Client: The target is a helix-turn-helix domain-containing protein from Burkholderiales, possibly just one domain of it: MFDYLSCSTTRSRIVTKEQIINMKIGKVIARKRKIAGYTQEEVAEHLGIGSEAYSRIERGLISPGILKLYELADLFKCGVESFLIEGSRRSSDQAEYISQMIAKNSVVDRQLIIALVEKLSRHLLRKGSKAQKETDDSFMV

The starting nanobody, numbered sequentially along its chain, is: QVQLVESGGGLVQAEGSLRLSCLVSGDVEDDDTLGWYRQAPGKQREFVARIGGFGITKYADSVRGRFTISKDNSKKTLYLQMGSLQPEDTAVYYCRLIDNGRYWGQGTQVTVSS

The two are predicted to dock like this:
């Protein structure tokens, strides 16, 4: 058996933690730009950098540094922390992201959004419980 | 790699309507910004309209109210609905992927006769 194969099964390029973080931040930056309605060229001009350099930031090929994140936050009219929390798997960060998304909605629209989220969450929990219950029944044979 | 193929150009009389299509293939995301540009004889290529991933549109002043940009992500197709056409709208119309590179279609001729 290939116990040493576990090292060789990573024969794809190794993705560092830095690259993963840069890709997550870059995706959030791109989403905020698109929500604000800017092209990459327009953002690059505001930052005083080339369009290709900016494109690399969005693709996660280079880190944008803290000062650039503050400049982008000002341009996109968002908190600088949002670049860090929106890709997070932590439920508290996900909740903060949802809060920021709906802050500009009317009270009526927020109530609708909350109702839909609640119904979907209950549905997904019920579906998961049903699947586990079916699995448990098969073990009782 | 990205490919853009325009279609729907032709000859139309003034005040007429025409719909352009652009089939998009390759490494393009549903929320990427796509647009239309045009080049009249003897003039520089100019911006016409663009649409972002959240439906945010921008139009050149000369076409606002007459042209409508849209896209269908399931068909990978960008559209330009042109109404109230005038002879000044005569040009080669180009589809463009605006972000992450400079990808252009080959263009489609629109000719508006008076």
């Amino acid at each position: 058996m290939f116990d040493y194969l576990s090292c060789s099964t990573t024969r794809s390029r190794i993705v560092t933690k830095e690259q993963i973080i840069n890709m997550k931040i870059g995706k959030v930056i791109a989403r905020k730009r698109k929500i604000a309605g800017y092209t990459q060229e327009e953002v690059a001009e505001h930052l005083g950098i080339g369009s290709e350099a900016y494109s690399r930031i969005e693709r996660g090929l280079i880190s944008p540094g803290i000062l650039k994140l503050y400049e982008l936050a000002d341009l996109f009219k968002c908190g600088v922390e949002s670049f860090l929390i929106e890709g997070s798997r932590r439920s508290s960060d996900q909740a903060e992201y949802i809060s920021q998304m709906i802050a500009k909605n009317s009270v009526v629209d927020r109530q609708l959004i909350i109702a839909l989220v609640e119904k979907l969450s209950r549905h997904l929990l019920r579906k998961g419980s049903k699947a586990q219950k079916e699995t448990d029944d098969s073990f009782m044979v | 790699q990205v490919q853009l193929v325009e279609s729907g150009g032709g000859l139309v009389q003034a005040e007429g309507s025409l719909r352009l299509s652009c089939l998009v293939s390759g490494d393009v995301e549903d929320d990427d910004t796509l647009g239309w540009y045009r080049q009249a004889p003897g003039k520089q290529r100019e911006f016409v309209a663009r649409i972002g991933g959240f439906g945010i549109t921008k139009y050149a002043d000369s076409v606002r109210g007459r042209f409508t940009i849209s896209k269908d992500n399931s068909k990978k197709t960008l559209y330009l609905q042109m109404g109230s056409l005038q002879p000044e709208d005569t040009a080669v119309y180009y589809c463009r992927l605006i972000d992450n590179g400079r990808y252009w279609g080959q263009g489609t001729q629109v000719t508006v006769s008076s």

Consultant: Every structure and outcome here is a computed prediction, not a laboratory measurement.

Client: What does R50→D do in the binder's CDR2?

Consultant: It is predicted to bind worse. R50 hydrogen-bonds to the target's G37 backbone, rests against T39 and forms a salt bridge with E42. With aspartate, no reliable binding arrangement emerges, probably because a short acid cannot replace those contacts and would repel E42. R50 stays.

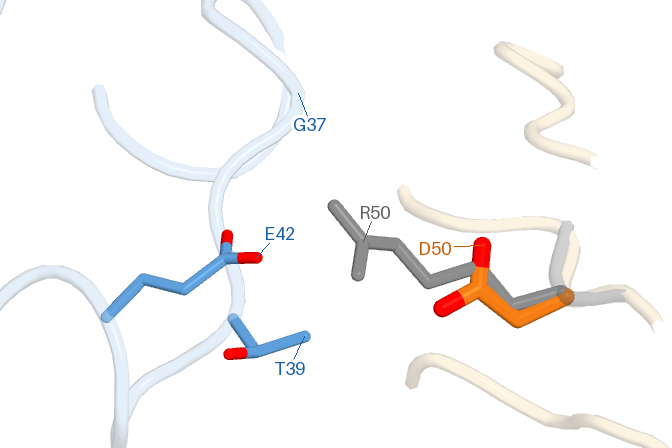
R50→D, laid onto the earlier design's pose near G37, T39 and E42, with the old side chain gray, the new one orange and target residues blue. Throughout, dashed lines are the polar contacts of just the one model drawn; the discussion ignores those that don't recur across predictions.

Client: And F54→R, in the same loop?

Consultant: The mutant is a poorer predicted binder. F54 lies against the target's K34 and I35, whereas the arginine version has no dependable placement. This sequence may rely on the ring's contact with those side chains, so F54 remains.

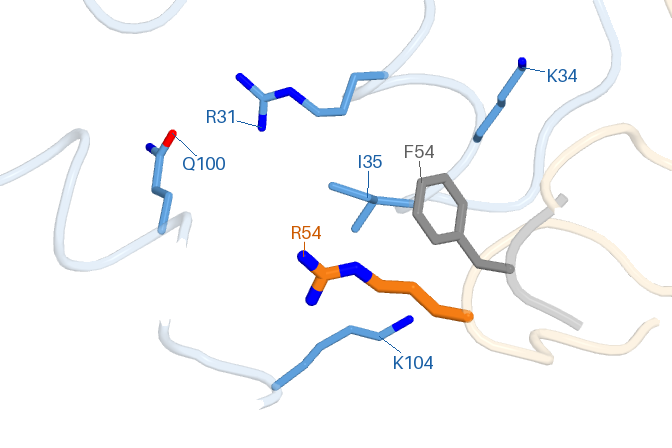
F54→R near the target's K34 and I35.

Client: Suppose the next step pairs F54→Y with I56→H.

Consultant: That design is predicted to bind far better. Y54 keeps the packing on the target's K34 and I35. I56 rests on I35 and G37, while H56 lies against A36 and G37 and hydrogen-bonds to the I35 backbone. Histidine may suit the exposed backbone at this helix end, but neither mutation can be credited alone. Both enter the parent sequence.

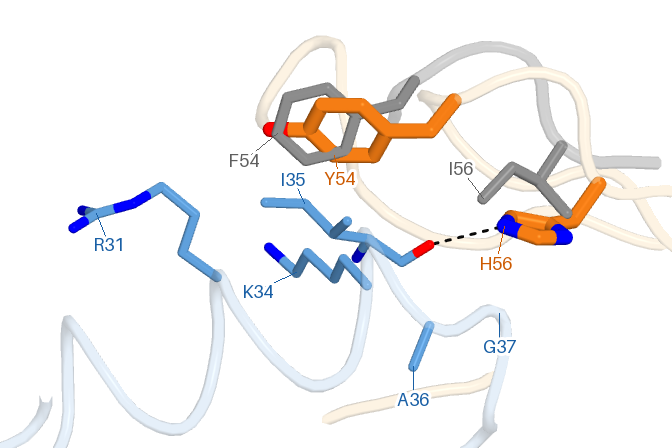
F54→Y and I56→H beside the target's K34, I35, A36 and G37.

Client: From that parent sequence, how does Y54→R fare?

Consultant: It is predicted to be strongly deleterious. The tyrosine's contact with the target's K34 and I35 gives way to an uncertain pose. At this stage the interface again seems to depend on the ring, and Y54 is kept.

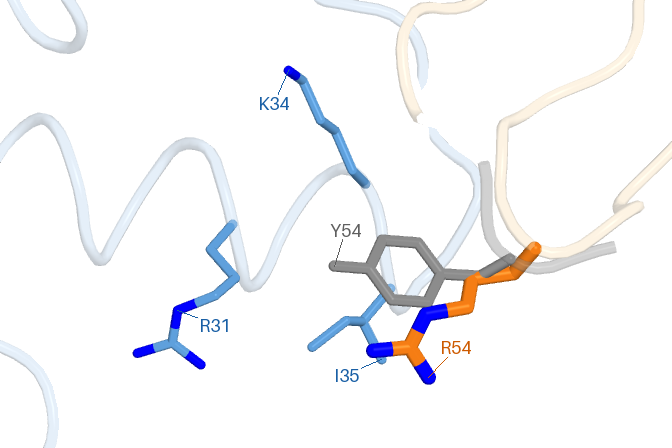
Y54→R near the target's R31, K34 and I35.

Client: What about Y54→S together with H56→G?

Consultant: Predicted binding is much worse, and the nanobody has no clear seat on the target. Serine and glycine probably offer too little surface to cover the target's K34 to G37, and glycine may also loosen the loop. Their separate effects are unknown, and neither is adopted.

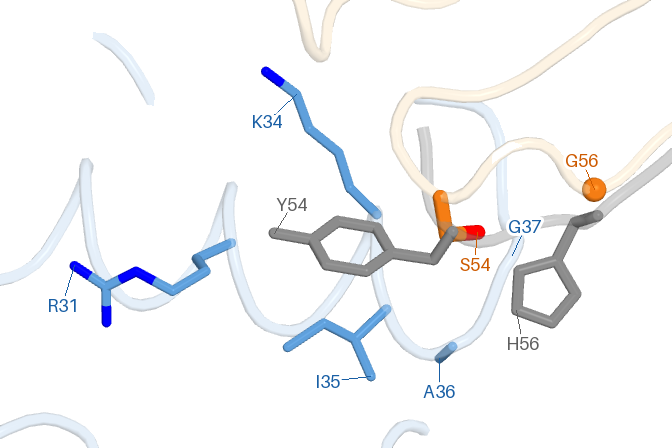
Y54→S and H56→G near the target's K34, I35, A36 and G37.

Client: And T33→Q in the binder's CDR1, with H56→L?

Consultant: This is a much poorer predicted binder. T33 has no consistent contact, while Q33 hydrogen-bonds to the target's Y38 backbone and meets T39. But L56 only grazes K34 through G37, without histidine's hydrogen bond, and the binder's D99 loses its bond to the target's Q40 backbone. The losses may outweigh the gain, though either mutation could be responsible. The parent sequence stands.

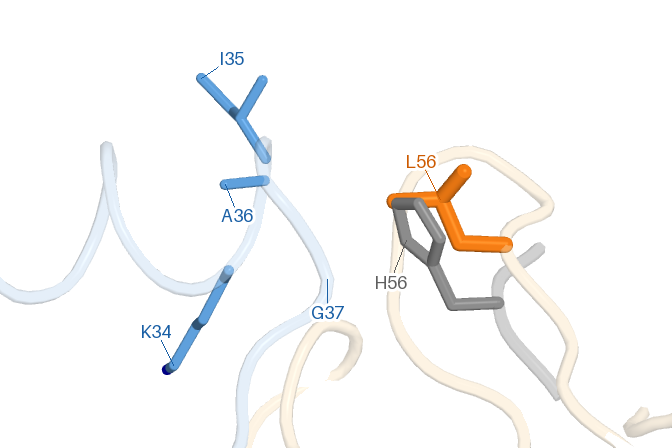
H56→L beside the target's K34, I35, A36 and G37.

Client: How does D32→N in CDR1 turn out?

Consultant: It is predicted to bind worse. D32 forms a salt bridge with the target's K34, which the neutral asparagine merely brushes. In CDR3, D99 also loses its packing and backbone bond with the target's Q40, and N100 its bond to S55. The charge pair may help position the whole nanobody, so D32 stays.

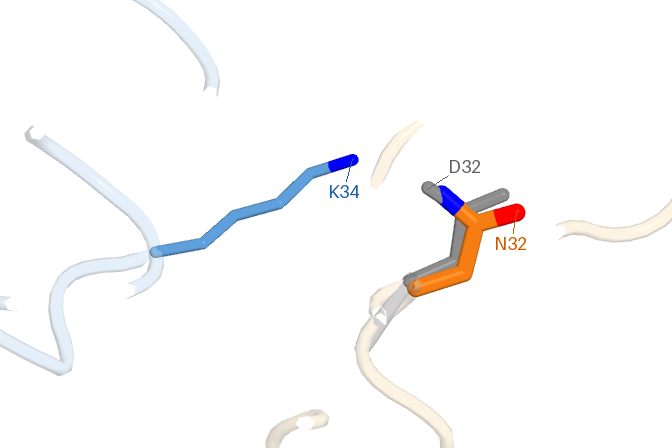
D32→N beside the target's K34.

Client: What happens with D99→E in CDR3?

Consultant: The mutation is predicted to be beneficial. Both acids form a salt bridge with the target's R33. Glutamate gives up aspartate's contacts with Q40 and comes near the like-charged E58, so the contacts do not readily explain the gain. Perhaps the longer chain reaches R33 more comfortably. E99 joins the parent sequence.

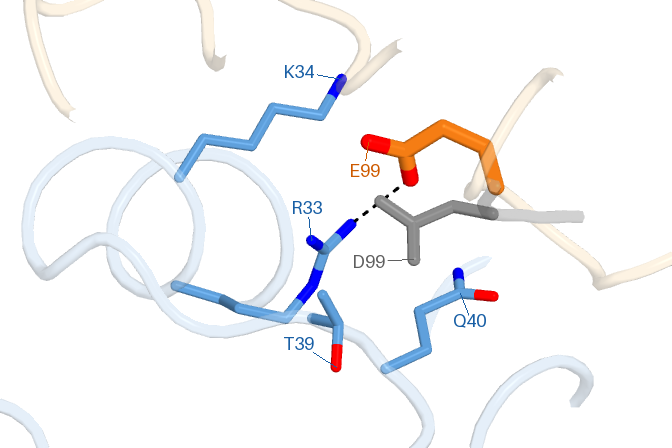
D99→E near the target's R33, K34, T39 and Q40.

Client: And N100→D next door?

Consultant: That step is predicted to bind far worse. N100 hydrogen-bonds to the target's Q40 through both backbone and side chain, bonds to S55 and leans on R59. Aspartate retains S55 and gains a salt bridge with R59, but loses the Q40 bonds. Those appear to matter more, and unlike asparagine, a charged aspartate side chain cannot donate a hydrogen bond. N100 remains.

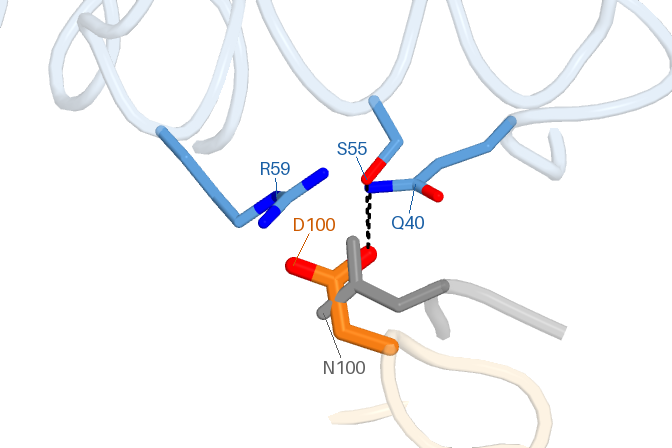
N100→D among the target's Q40, S55 and R59.

Client: What of I98→L, also in CDR3?

Consultant: It makes a better predicted binder. I98 sits against the target's T39, whereas leucine only skims T39 and Q40. The contacts don't account for the improvement, though the different branching might let the loop settle more easily. L98 is carried forward.

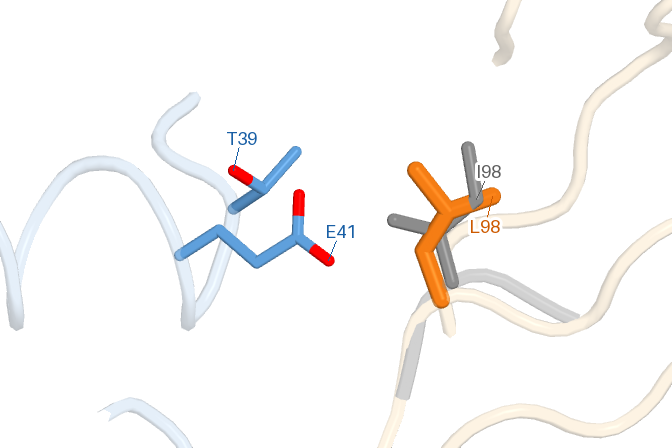
I98→L near the target's T39 and E41.

Client: How about N100→G?

Consultant: The prediction is for worse binding. Glycine preserves the backbone hydrogen bond to the target's Q40, but has no side chain to engage Q40, S55 or R59. This suggests that the amide contributes in its own right, and N100 is retained.

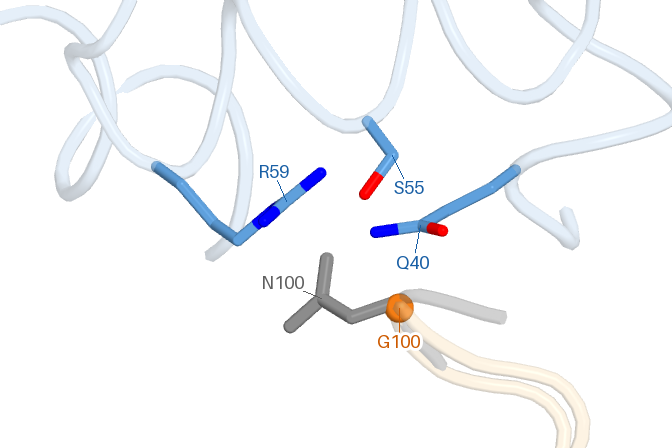
N100→G near the target's Q40, S55 and R59.

Client: With L98 now in place, what does E99→D do?

Consultant: It is predicted to be deleterious. Aspartate forms salt bridges with the target's R33 and K34, while glutamate pairs with R33 and sits near E58. The contacts alone would suggest the opposite result, but glutamate is favored with either residue at binder position 98, so E99 stays.

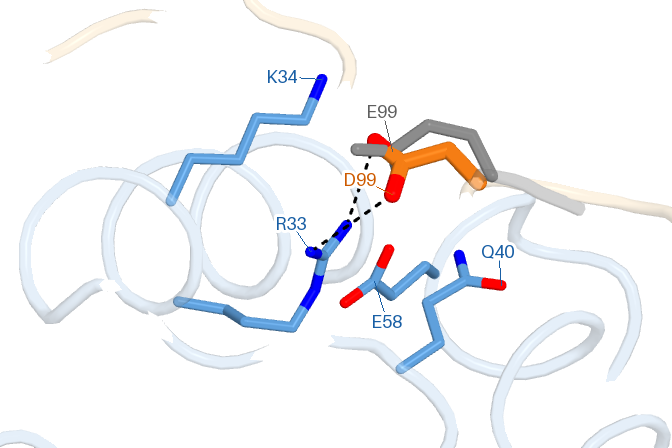
E99→D near the target's R33, K34, Q40 and E58.

Client: And L98→I combined with E99→N?

Consultant: The pair is predicted to bind much worse, with no trustworthy pose. Asparagine cannot make glutamate's salt bridge with the target's R33, a plausible cause. Isoleucine also undoes an earlier gain near T39, so the loss cannot be assigned to position 99 alone. Both are dropped.

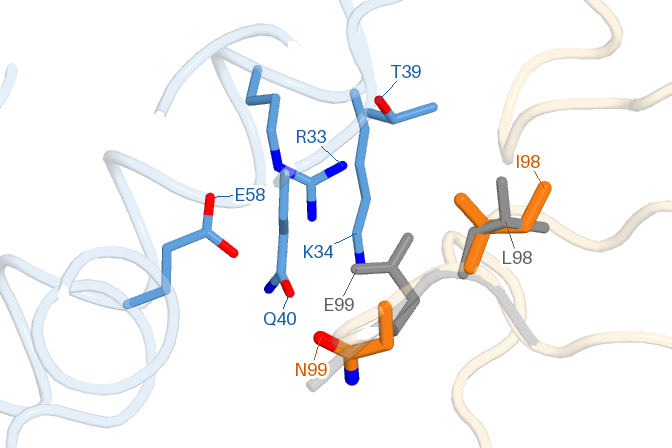
L98→I and E99→N, laid onto the earlier design's pose near the target's R33, T39, Q40 and E58.

Client: What does T33→F do in the binder's CDR1?

Consultant: The result is a better predicted binder. Threonine makes only glancing contact with the target's R33, while phenylalanine spreads across G37, Y38 and T39. The broad ring probably covers loop surface that threonine cannot reach. F33 becomes part of the parent sequence.

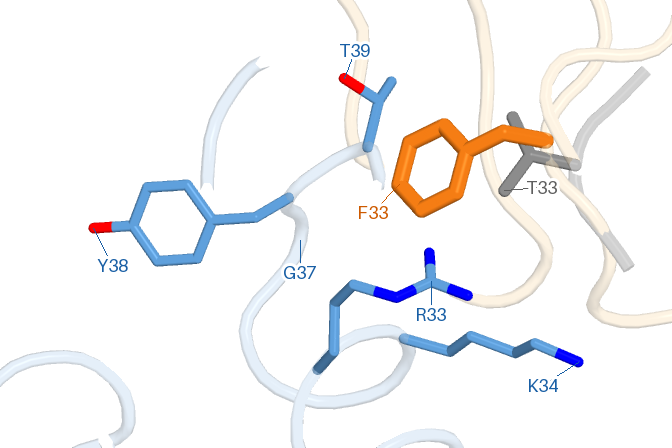
T33→F beside the target's R33, G37, Y38 and T39.

Client: And Y54→R on this background?

Consultant: Here it is predicted to be about neutral. Arginine holds on to the target's I35 but loses tyrosine's packing on K34, which gains a salt bridge with the binder's E29. That bridge may compensate, or the additions of F33, L98 and E99 may leave the interface less reliant on the ring. With no clear advantage to arginine, Y54 stays.

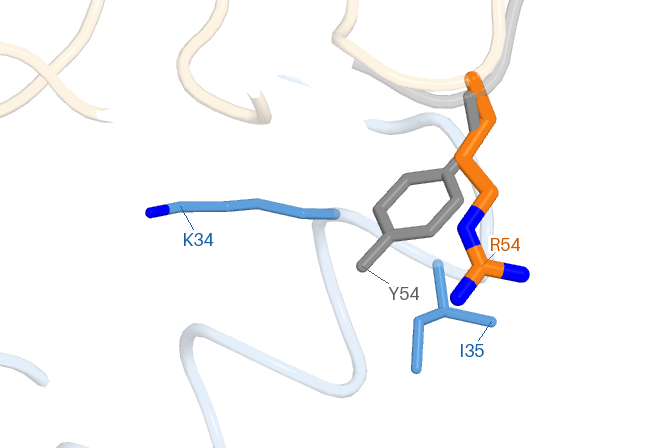
Y54→R beside the target's K34 and I35.

Client: What about R96→F with E99→Q in CDR3?

Consultant: Together they are predicted to be strongly deleterious. R96 lightly touches the target's E41 and E99 pairs with R33, but neither replacement makes a lasting contact. The binder's N100 also loses its backbone bond to the target's Q40. Losing the acid is a likely factor, although R96→F may share the blame. Neither is kept.

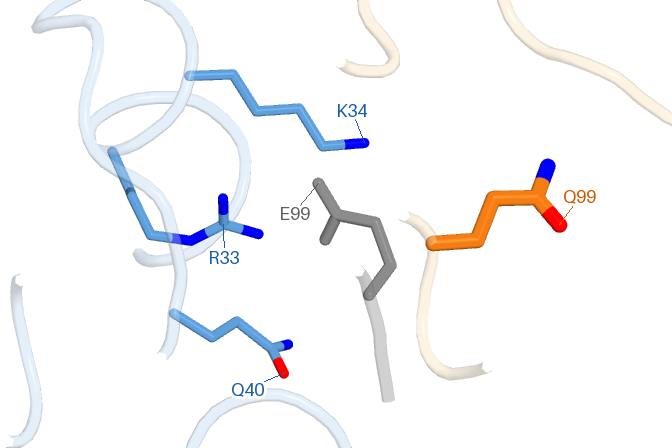
E99→Q near the target's R33, K34 and Q40.

Client: Which design comes out best overall?

Consultant: The one carrying T33→F, F54→Y, I56→H, I98→L and D99→E. It is predicted to bind far better than the start, with a confidently modelled interface: QVQLVESGGGLVQAEGSLRLSCLVSGDVEDDDFLGWYRQAPGKQREFVARIGGYGHTKYADSVRGRFTISKDNSKKTLYLQMGSLQPEDTAVYYCRLLENGRYWGQGTQVTVSS

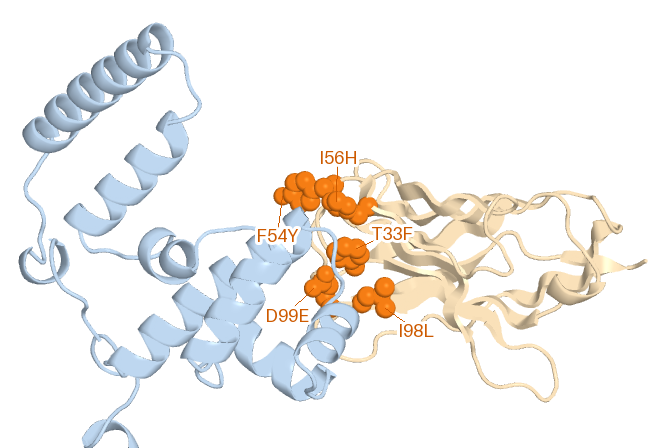
The final complex, with the target pale blue, the binder pale orange and side chains that differ from the start as orange spheres.

Client: So what does this target want from a binder?

Consultant: The predictions favor complementary charges around a well-covered loop. The binder's D31 and D32 pair with the target's K34, and E99 with R33, where glutamate does better than aspartate. The binder's R50 and K58 meet the target's E42, and the neutral amide of N100 bonds to Q40 and S55.

For packing, they favor the binder's F33 over the target's G37 to T39, and Y54 on K34 and I35. H56, which arrives with Y54, ends up resting on G37 without its earlier hydrogen bond. Leucine is preferred to isoleucine at binder position 98, despite little direct contact.

They argue against an acid at binder position 50 or 100, glycine at 100, neutralizing 32, or shrinking 54 and 56 together. Designs lacking an acid at 99 also fare poorly, though each carries another mutation. Arginine at 54 is tolerated only in the later background, and a new salt bridge is no guarantee of better predicted binding.